The target is a TPR domain-containing protein from Brachyspira.

Target sequence: MTEELRTRIEKLIEEKHFEEAIKLCDEAIEKYDKDEDAYFLKANCYFELEDYNAAIENLNKVIELNPNSEKAYFNRAISKAKSEMYEEAIKDYDKAIELNSNDEVYYINRGVSKSNLERYVSNTSNRPSHNSE

Starting antibody Fv, numbered sequentially along each chain: VH: EVQLVESGGGLVQPGGSLRLSCAASGFTYDFDVFHWVRQAPGKGLEWVASIIPEDDLTSYADSVKGRFTISADTSKNTAYLQMNSLRAEDTAVYYCARRNVRLDYFTTRDLAYWGQGTLVTVSS VL: DIQMTQSPSSLSASVGDRVTITCRASQSIDNYLAWYQQKPGKAPKLLIYSASKLQSGVPSRFSGSRSGTDFTLTISSLQPEDFATYYCQQLANFIRTFGQGTKVEIK

Here is the predicted structure of the unmutated complex.
């Protein structure tokens, strides 16, 4: 996408106009369906709207286009953690850390998911696994 | 409610050692990052060291590398700063700090919580 | 290492004045910047996190903004209790660098 369009989308996100930002992301994707930034910004909007499944699907596309995007793995991990997919979230945090080991936020949020998984498993012997990666 | 309490400061001669403690209470998670920040008399803030306790992942300012060791005991929610080979320029108030935990995300970065500090004086 | 250049080192202002303090990062730090207020003999107090977000309990006269690697703390109408030293801090990596500080004196 153009830098002008990217700036417009980022401003809408800052102003919390998420649905409008998504429409602009969709326009960018219509013109170029391999626009990594458009999928990434769209995923951020869905996350803020608490549509974690839609966030995950768009981040899947970001990772398909750029398997070395540590921020995409991190954001997908958070979206999975919000969906209580703790084991899958930990795997994505691990990948983010492998790609960038210098970000404390990745370690701390992995710790939260590890803690929640331990508590969740202790309270339920057979939690359904989410295989939506 | 949330509290950070430093202890272990005092007067020490150059080349001496001190061990600082930072006891934390009232935090949701015991494994969050601990930070040590110091301030020499009349000077600005200087970050010293940080630890992510669960991963035992540490980082140090160049000015203290090889002399200071940060550690943590998550069962006591306490961080430590072992200070060896102390120099006059290490004279400072030493603060312990931790970030604010906001909702379900630990995506923000800050030092929202500070102790009141403990004075270390290195003088002959 | 990421260097933070804070300016001015000191300023004098009257109650009611608009006060602006700046920090420049030596490289991109995204929005991972915090502003602190420190009064003599006290621990620092967080004012702004993520460059522009107001910490709970901080008066709305404080605001933060970002333009690239330039960051600004603004006090829209200076009050007597705002006499303090202000610090920025980058938190984009494990080495957390503070600015040199800005002392704000009330005339």
């Amino acid at each position: 996408m153009t830098e002008e369009l990217r700036t417009r989308i980022e401003k809408l996100i800052e102003e919390k106009h998420f649905e409008e930002a998504i429409k602009l992301c969709d326009e960018a994707i219509e013109k170029y369906d391999k626009d990594e930034d458009a999928y990434f910004l769209k995923a951020n909007c869905y996350f803020e709207l608490e549509d974690y499944n839609a966030a995950i699907e768009n981040l899947n596309k970001v990772i398909e286009l750029n398997p070395n995007s540590e921020k995409a793995y991190f954001n997908r991990a958070i979206s999975k953690a919000k969906s209580e997919m703790y084991e899958e979230a930990i795997k994505d945090y691990d990948k983010a850390i492998e790609l960038n080991s210098n970000d404390e936020v990745y370690y701390i949020n992995r710790g939260v998911s590890k803690s929640n998984l331990e508590r969740y498993v202790s309270n339920t012997s057979n939690r359904p696994s989410h295989n939506s990666e | 409610e949330v509290q950070l309490v430093e202890s272990g400061g005092g007067l020490v001669q150059p080349g001496g050692s001190l061990r600082l403690s930072c006891a934390a209470s009232g935090f949701t998670y015991d494994f969050d990052v601990f930070h040590w920040v110091r301030q020499a008399p009349g000077k600005g803030l200087e970050w010293v060291a940080s630890i992510i306790p669960e991963d035992d992942l540490t980082s140090y300012a160049d000015s203290v590398k090889g002399r200071f060791t940060i550690s943590a005991d998550t069962s006591k929610n306490t961080a430590y700063l072992q200070m060896n080979s102390l120099r006059a320029e290490d004279t400072a108030v030493y603060y312990c700090a931790r970030r604010n935990v906001r909702l379900d995300y630990f995506t923000t970065r800050d030092l929202a919580y500070w102790g009141q500090g403990t004075l270390v004086t290195v003088s002959s | 290492d990421i260097q933070m250049t804070q300016s001015p080192s000191s300023l004098s202002a009257s109650v009611g004045d608009r006060v602006t303090i700046t920090c420049r990062a030596s490289q991109s730090i995204d929005n991972y910047l915090a502003w602190y207020q420190q009064k003599p003999g006290k621990a620092p107090k967080l004012l702004i996190y993520s460059a522009s977000k107001l910490q709970s309990g901080v008066p709305s006269r404080f605001s933060g903004s970002r333009s690239g690697t330039d960051f600004t703390l603004t006090i829209s109408s200076l009050q007597p209790e705002d006499f303090a030293t202000y610090y920025c801090q980058q938190l984009a990596n494990f080495i957390r660098t503070f600015g040199q500080g800005t002392k704000v004196e009330i005339k």

All structures and binding effects described here were predicted by computation, and none was measured.

## Step 1: Heavy 29 and 33, light 30 and 94

Heavy Y29W and V33Y with light D30G and F94Y were predicted to weaken binding. Heavy Tyr29 and Val33 had rested on target Val112 and Ile108, light Phe94 had covered target Asn102 to Glu104 and Tyr107, and light Asp30 had grazed target Lys71. The variant could not be placed reliably, and no single change could be blamed. The starting design remained the incumbent.

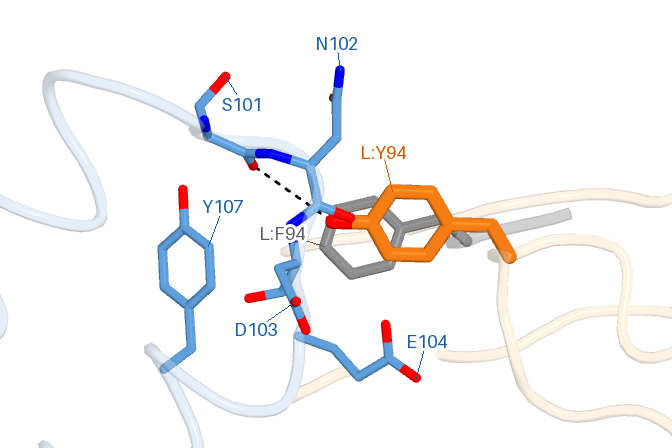
Light F94Y, with the old side chain gray, the new one orange, and target residues including Asn102 and Tyr107 blue. Only one of the repeated predictions is pictured each time, with dashes for its possible hydrogen bonds; the text follows the consensus of the predictions, so the two can differ.

## Step 2: Heavy 29, 52 and 109, light 96

Combining heavy Y29R, I52S and R109Y with light R96N was predicted to be deleterious. The set removed the arginines paired with target Asp103 and Glu104, along with side chains lying against target Val112 and Tyr107. Any of these losses could have mattered, but no dependable binding geometry emerged, and the set was dropped.

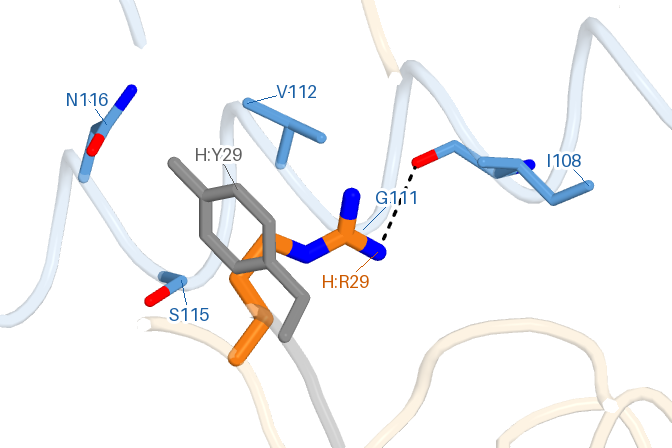
Heavy Y29R near target Ile108, Val112 and Ser115.

## Step 3: Heavy V33I

Heavy V33I was predicted to be neutral and was not kept. Isoleucine leaned on target Ile108 just as valine had, so the extra carbon apparently added little.

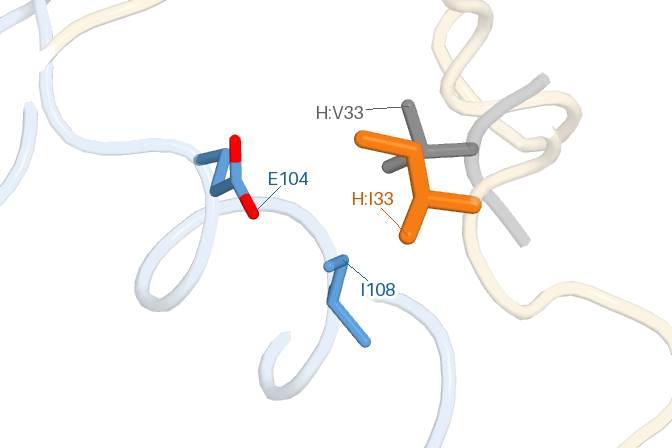
Heavy V33I with target Glu104 and Ile108.

## Step 4: Light F94D

Light F94D left predicted affinity about the same. The ring's broad contact with target Asn102, Asp103, Glu104 and Tyr107 shrank to a glancing touch on Asn102. The contacts did not explain why this cost so little. The incumbent retained phenylalanine.

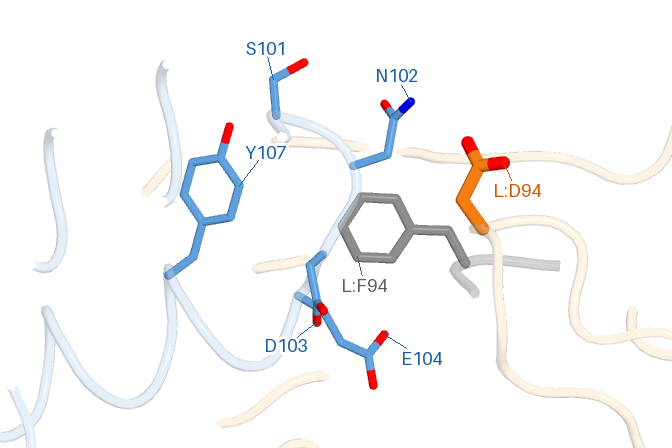
Light F94D beside target Ser101 to Glu104 and Tyr107.

## Step 5: Heavy D104E

Predicted binding hardly moved with heavy D104E. Both acids only skimmed target Lys82. Elsewhere, heavy Asp32 met target Ile108 while heavy Phe31 left target Ser115. The incumbent stood.

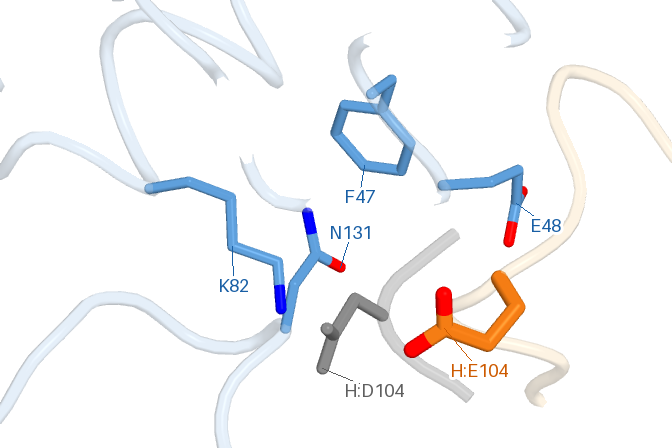
Heavy D104E near target Glu48 and Lys82, with the old binder laid onto the new pose.

## Step 6: Heavy I52H

Heavy I52H was predicted to destabilize the complex and was discarded. Isoleucine had nestled against target Glu104 and Tyr107. A flat, polar imidazole may suit that spot poorly, though the variant's placement was too uncertain to tell.

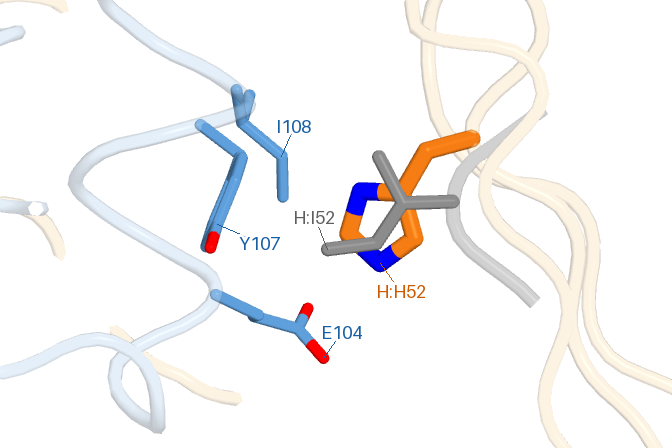
Heavy I52H with target Glu104, Tyr107 and Ile108.

## Step 7: Heavy F31Y

With heavy F31Y, predicted affinity decreased. Phenylalanine had lain across target Gly111, Val112 and Ser115, where an added hydroxyl might have been crowded or left without a partner. No reliable model of the variant complex was available to confirm this, and the change was set aside.

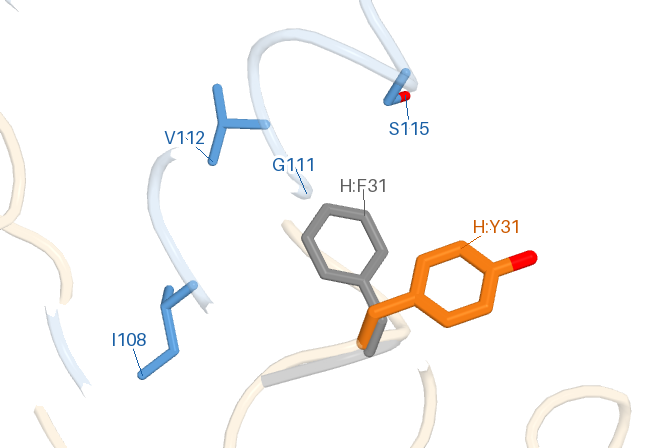
Heavy F31Y near target Gly111, Val112 and Ser115, with the variant laid onto the earlier design's pose.

## Step 8: Heavy F106L

Heavy F106L had essentially no predicted effect and was not adopted. A backbone hydrogen bond to target Asn109 gave way to hydrophobic contact with target Phe74 and Ile78, perhaps an even trade.

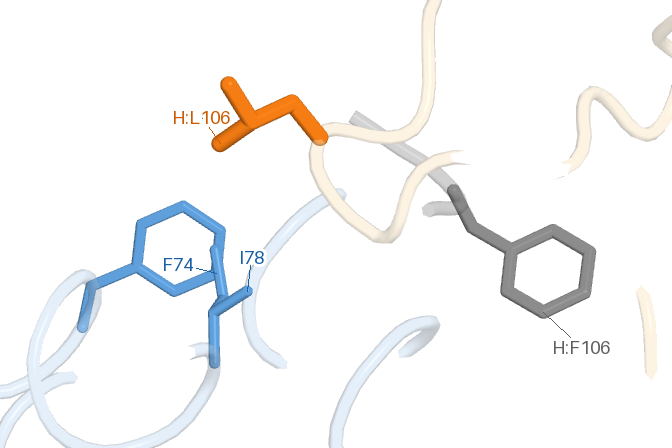
Heavy F106L with target Phe74 and Ile78, with the old binder laid onto the new pose.

## Step 9: Heavy V33S

Heavy V33S was predicted to strengthen binding greatly. Valine had touched target Ile108, whereas serine hydrogen-bonded to target Glu104. The antibody shifted, and heavy His35 also bonded to that glutamate.

A carboxylate at an interface needs donors to replace the water it gives up. Neither valine nor isoleucine offers one, which plausibly explains serine's advantage. This variant became the incumbent.

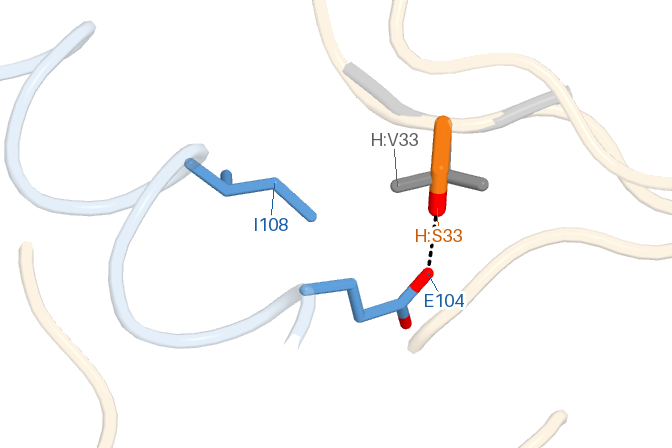
Heavy V33S with target Glu104 and Ile108.

## Step 10: Light F94M

Light F94M increased predicted affinity and was carried forward. Methionine preserved the contacts with target Asn102, Asp103, Glu104 and Tyr107 and added a backbone hydrogen bond to Asn102. Heavy Tyr105 also reached target Lys82. The flexible, unbranched side chain may have let the backbones approach while still covering the surface.

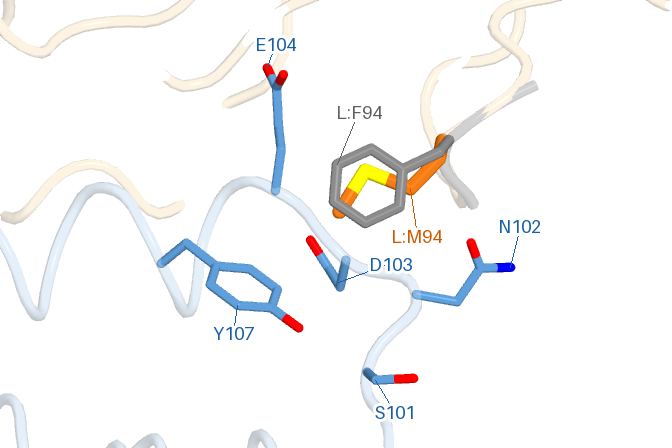
Light F94M beside target Ser101 to Glu104 and Tyr107.

## Step 11: Heavy 31, 101, 103 and 107

Together, heavy F31A, V101G, L103V and T107D were predicted to be beneficial. Heavy Ala31 gave up target Gly111 and Val112, and heavy Asp107 gave up target Phe74. Heavy Val103 found target Val112, whereas leucine had lacked a steady partner. Heavy position 101 had none before or after.

The neighbors rearranged too. Heavy Tyr29 gained target Ile108, and heavy Tyr105 traded target Ile78 and Lys82 for a hydrogen bond to target Glu48. The backbone bond to target Asn109 passed from heavy Phe106 to heavy Asp104. CDR-H3 may have settled into a better fit, but no single change could be credited. All four entered the incumbent.

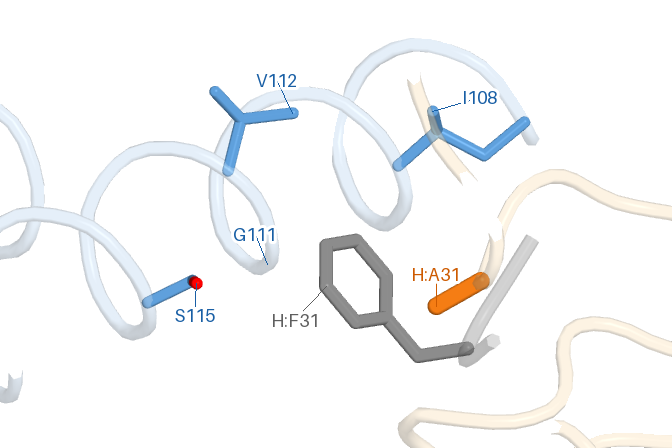
Heavy F31A near target Gly111, Val112 and Ser115.

## Step 12: Heavy D104F

The heavy D104F variant was expected to be a weaker binder. Aspartate had contacted target Lys82 and made the backbone bond to target Asn109, while phenylalanine merely brushed target Phe47. Heavy Tyr105 also lost target Glu48, suggesting that the bulky ring unsettled the loop. Aspartate stayed.

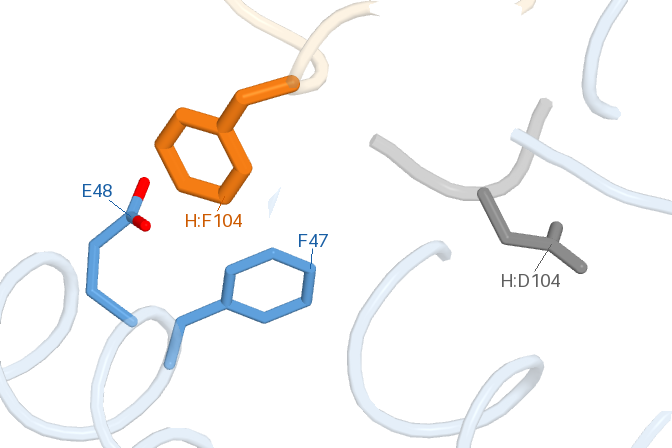
Heavy D104F near target Phe47 and Glu48, with the old binder laid onto the new pose.

## Step 13: Heavy D55E

Heavy D55E sharply decreased predicted affinity and was rejected. Glutamate kept both the contact with target Tyr107 and the salt bridge to target Arg110, so local contacts did not explain the drop.

Farther away, heavy Val103 moved from target Val112 to Ile78 and Lys82, and heavy Asp104 lost target Lys82 and Asn109. Accommodating a longer acid may have disturbed the fit of CDR-H3.

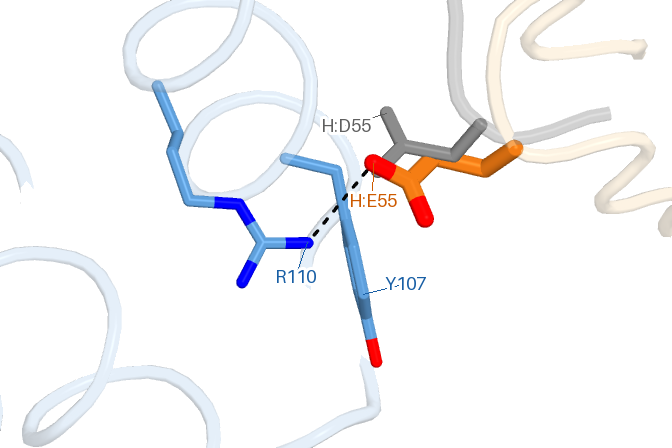
Heavy D55E with target Tyr107 and Arg110.

## Step 14: Heavy 29 and 106, light 30 and 53

Heavy Y29R and F106H with light D30Q and K53M were predicted to destabilize the complex severely. Heavy Arg29 still touched target Val112 but lost tyrosine's hydrogen bond to that residue's backbone and its contact with target Ile108. Heavy His106 bonded to target Glu48, abandoning phenylalanine's seat among target Asn44, Phe47, Asn75 and Ile78. Light Gln30 lost a salt bridge to target Lys71, and light Met53 lost a faint contact with target Glu14.

The antibody also shifted, taking heavy Asp104 from its partners and putting it near the like charge of target Glu48. These possible causes could not be separated, and none of the changes was kept.

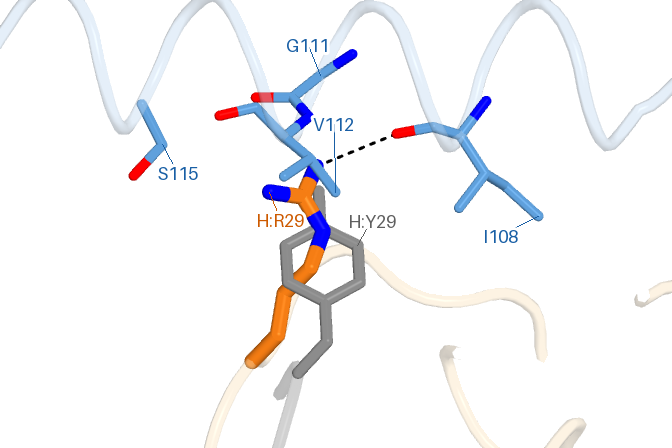
Heavy Y29R near target Ile108, Val112 and Ser115.

## Step 15: Heavy E54R

Heavy E54R was predicted to be neutral. Arginine kept the contact with target Gly111, reached Lys114, hydrogen-bonded to Ser115 and formed a salt bridge with Glu118, all on the target. The cost of ordering and desolvating a long side chain may have offset those gains. The incumbent was unchanged.

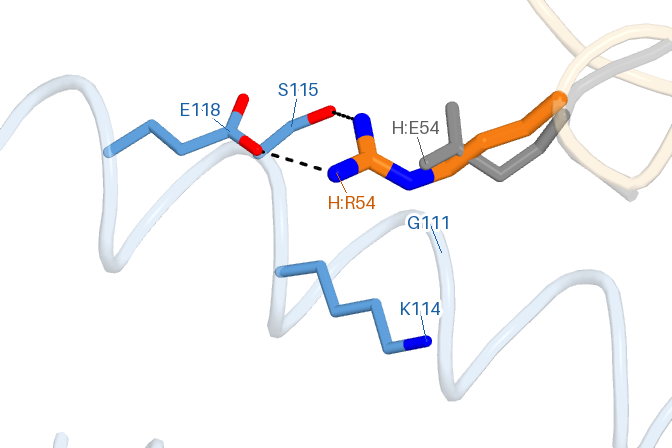
Heavy E54R with target Gly111, Lys114, Ser115 and Glu118.

## Step 16: Light M94I

Light M94I was predicted to weaken binding greatly, so methionine stayed. The backbone bond with target Asn102 survived, but contact with target Asp103 and Tyr107 disappeared. Aspartate had shed those contacts without a predicted penalty in the starting design, so the cause may lie in isoleucine's branched shape or in the since-rearranged interface.

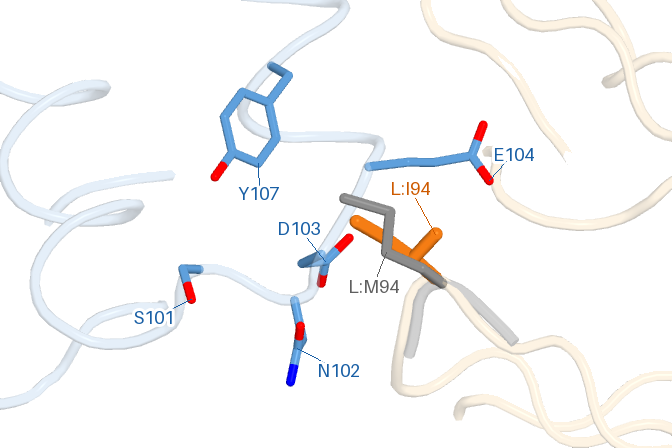
Light M94I beside target Ser101 to Glu104 and Tyr107.

## Step 17: Heavy D55I

With heavy D55I, the antibody was expected to be a far weaker binder. Isoleucine still met target Tyr107 but could not pair with target Arg110. The pose moved, and heavy Ser33 and His35 lost their bonds to target Glu104. New contacts, including a salt bridge from heavy Glu54 to target Lys114, apparently could not compensate, and the change was dropped.

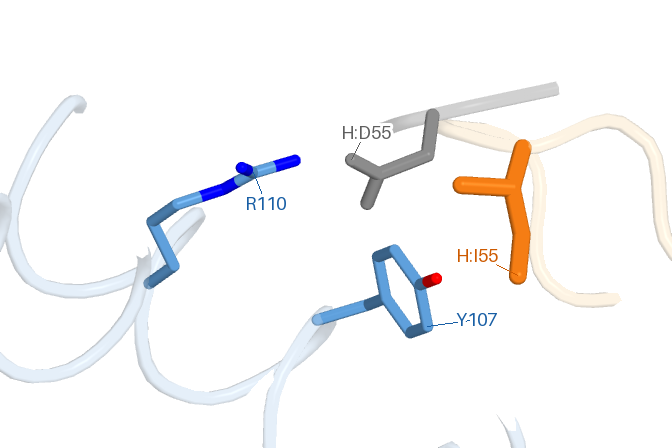
Heavy D55I with target Tyr107 and Arg110.

## What the predictions favor

The best design was the incumbent from step 11, predicted to bind far more strongly than the start. It carried heavy F31A, V33S, V101G, L103V and T107D, plus light F94M.

Final sequence: VH: EVQLVESGGGLVQPGGSLRLSCAASGFTYDADSFHWVRQAPGKGLEWVASIIPEDDLTSYADSVKGRFTISADTSKNTAYLQMNSLRAEDTAVYYCARRNGRVDYFDTRDLAYWGQGTLVTVSS VL: DIQMTQSPSSLSASVGDRVTITCRASQSIDNYLAWYQQKPGKAPKLLIYSASKLQSGVPSRFSGSRSGTDFTLTISSLQPEDFATYYCQQLANMIRTFGQGTKVEIK

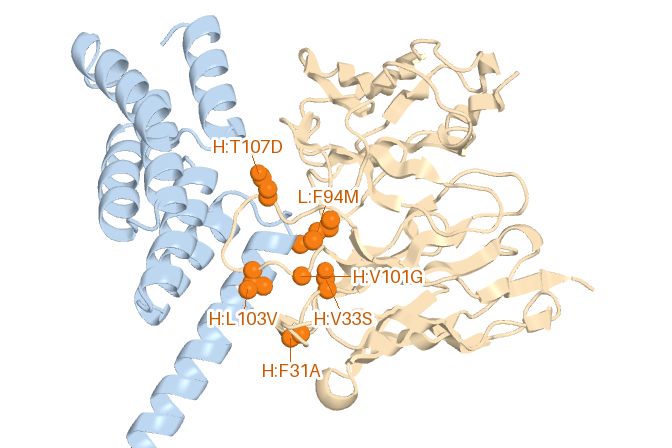
The final complex, with the target pale blue, the binder pale orange and side chains that differ from the start as orange spheres.

The predictions favor polar partners around target Glu104: a small hydrogen-bond donor at heavy 33, supported by heavy His35 and light Arg96. They favor aspartate specifically at heavy 55, opposite target Arg110, and flexible methionine at light 94 along target Asn102 to Glu104 and Tyr107. Salt bridges from heavy Arg109 to target Asp103 and light Asp30 to target Lys71 completed the charge pairing, though neither was tested alone.

Hydrophobic side chains appear to suit the rest: heavy Ile52 and Leu57 against target Tyr107, heavy Tyr29 and Val103 at target Val112, and heavy Phe106 by target Phe47 and Ile78. Heavy Asp104 and Tyr105 added hydrogen bonds to target Asn109 and Glu48.

The predictions argue against lengthening or neutralizing heavy Asp55, and against histidine at heavy 52, tyrosine at heavy 31, phenylalanine at heavy 104 and isoleucine at light 94. They rewarded satisfying target Glu104 far more than collecting extra contacts at heavy 54.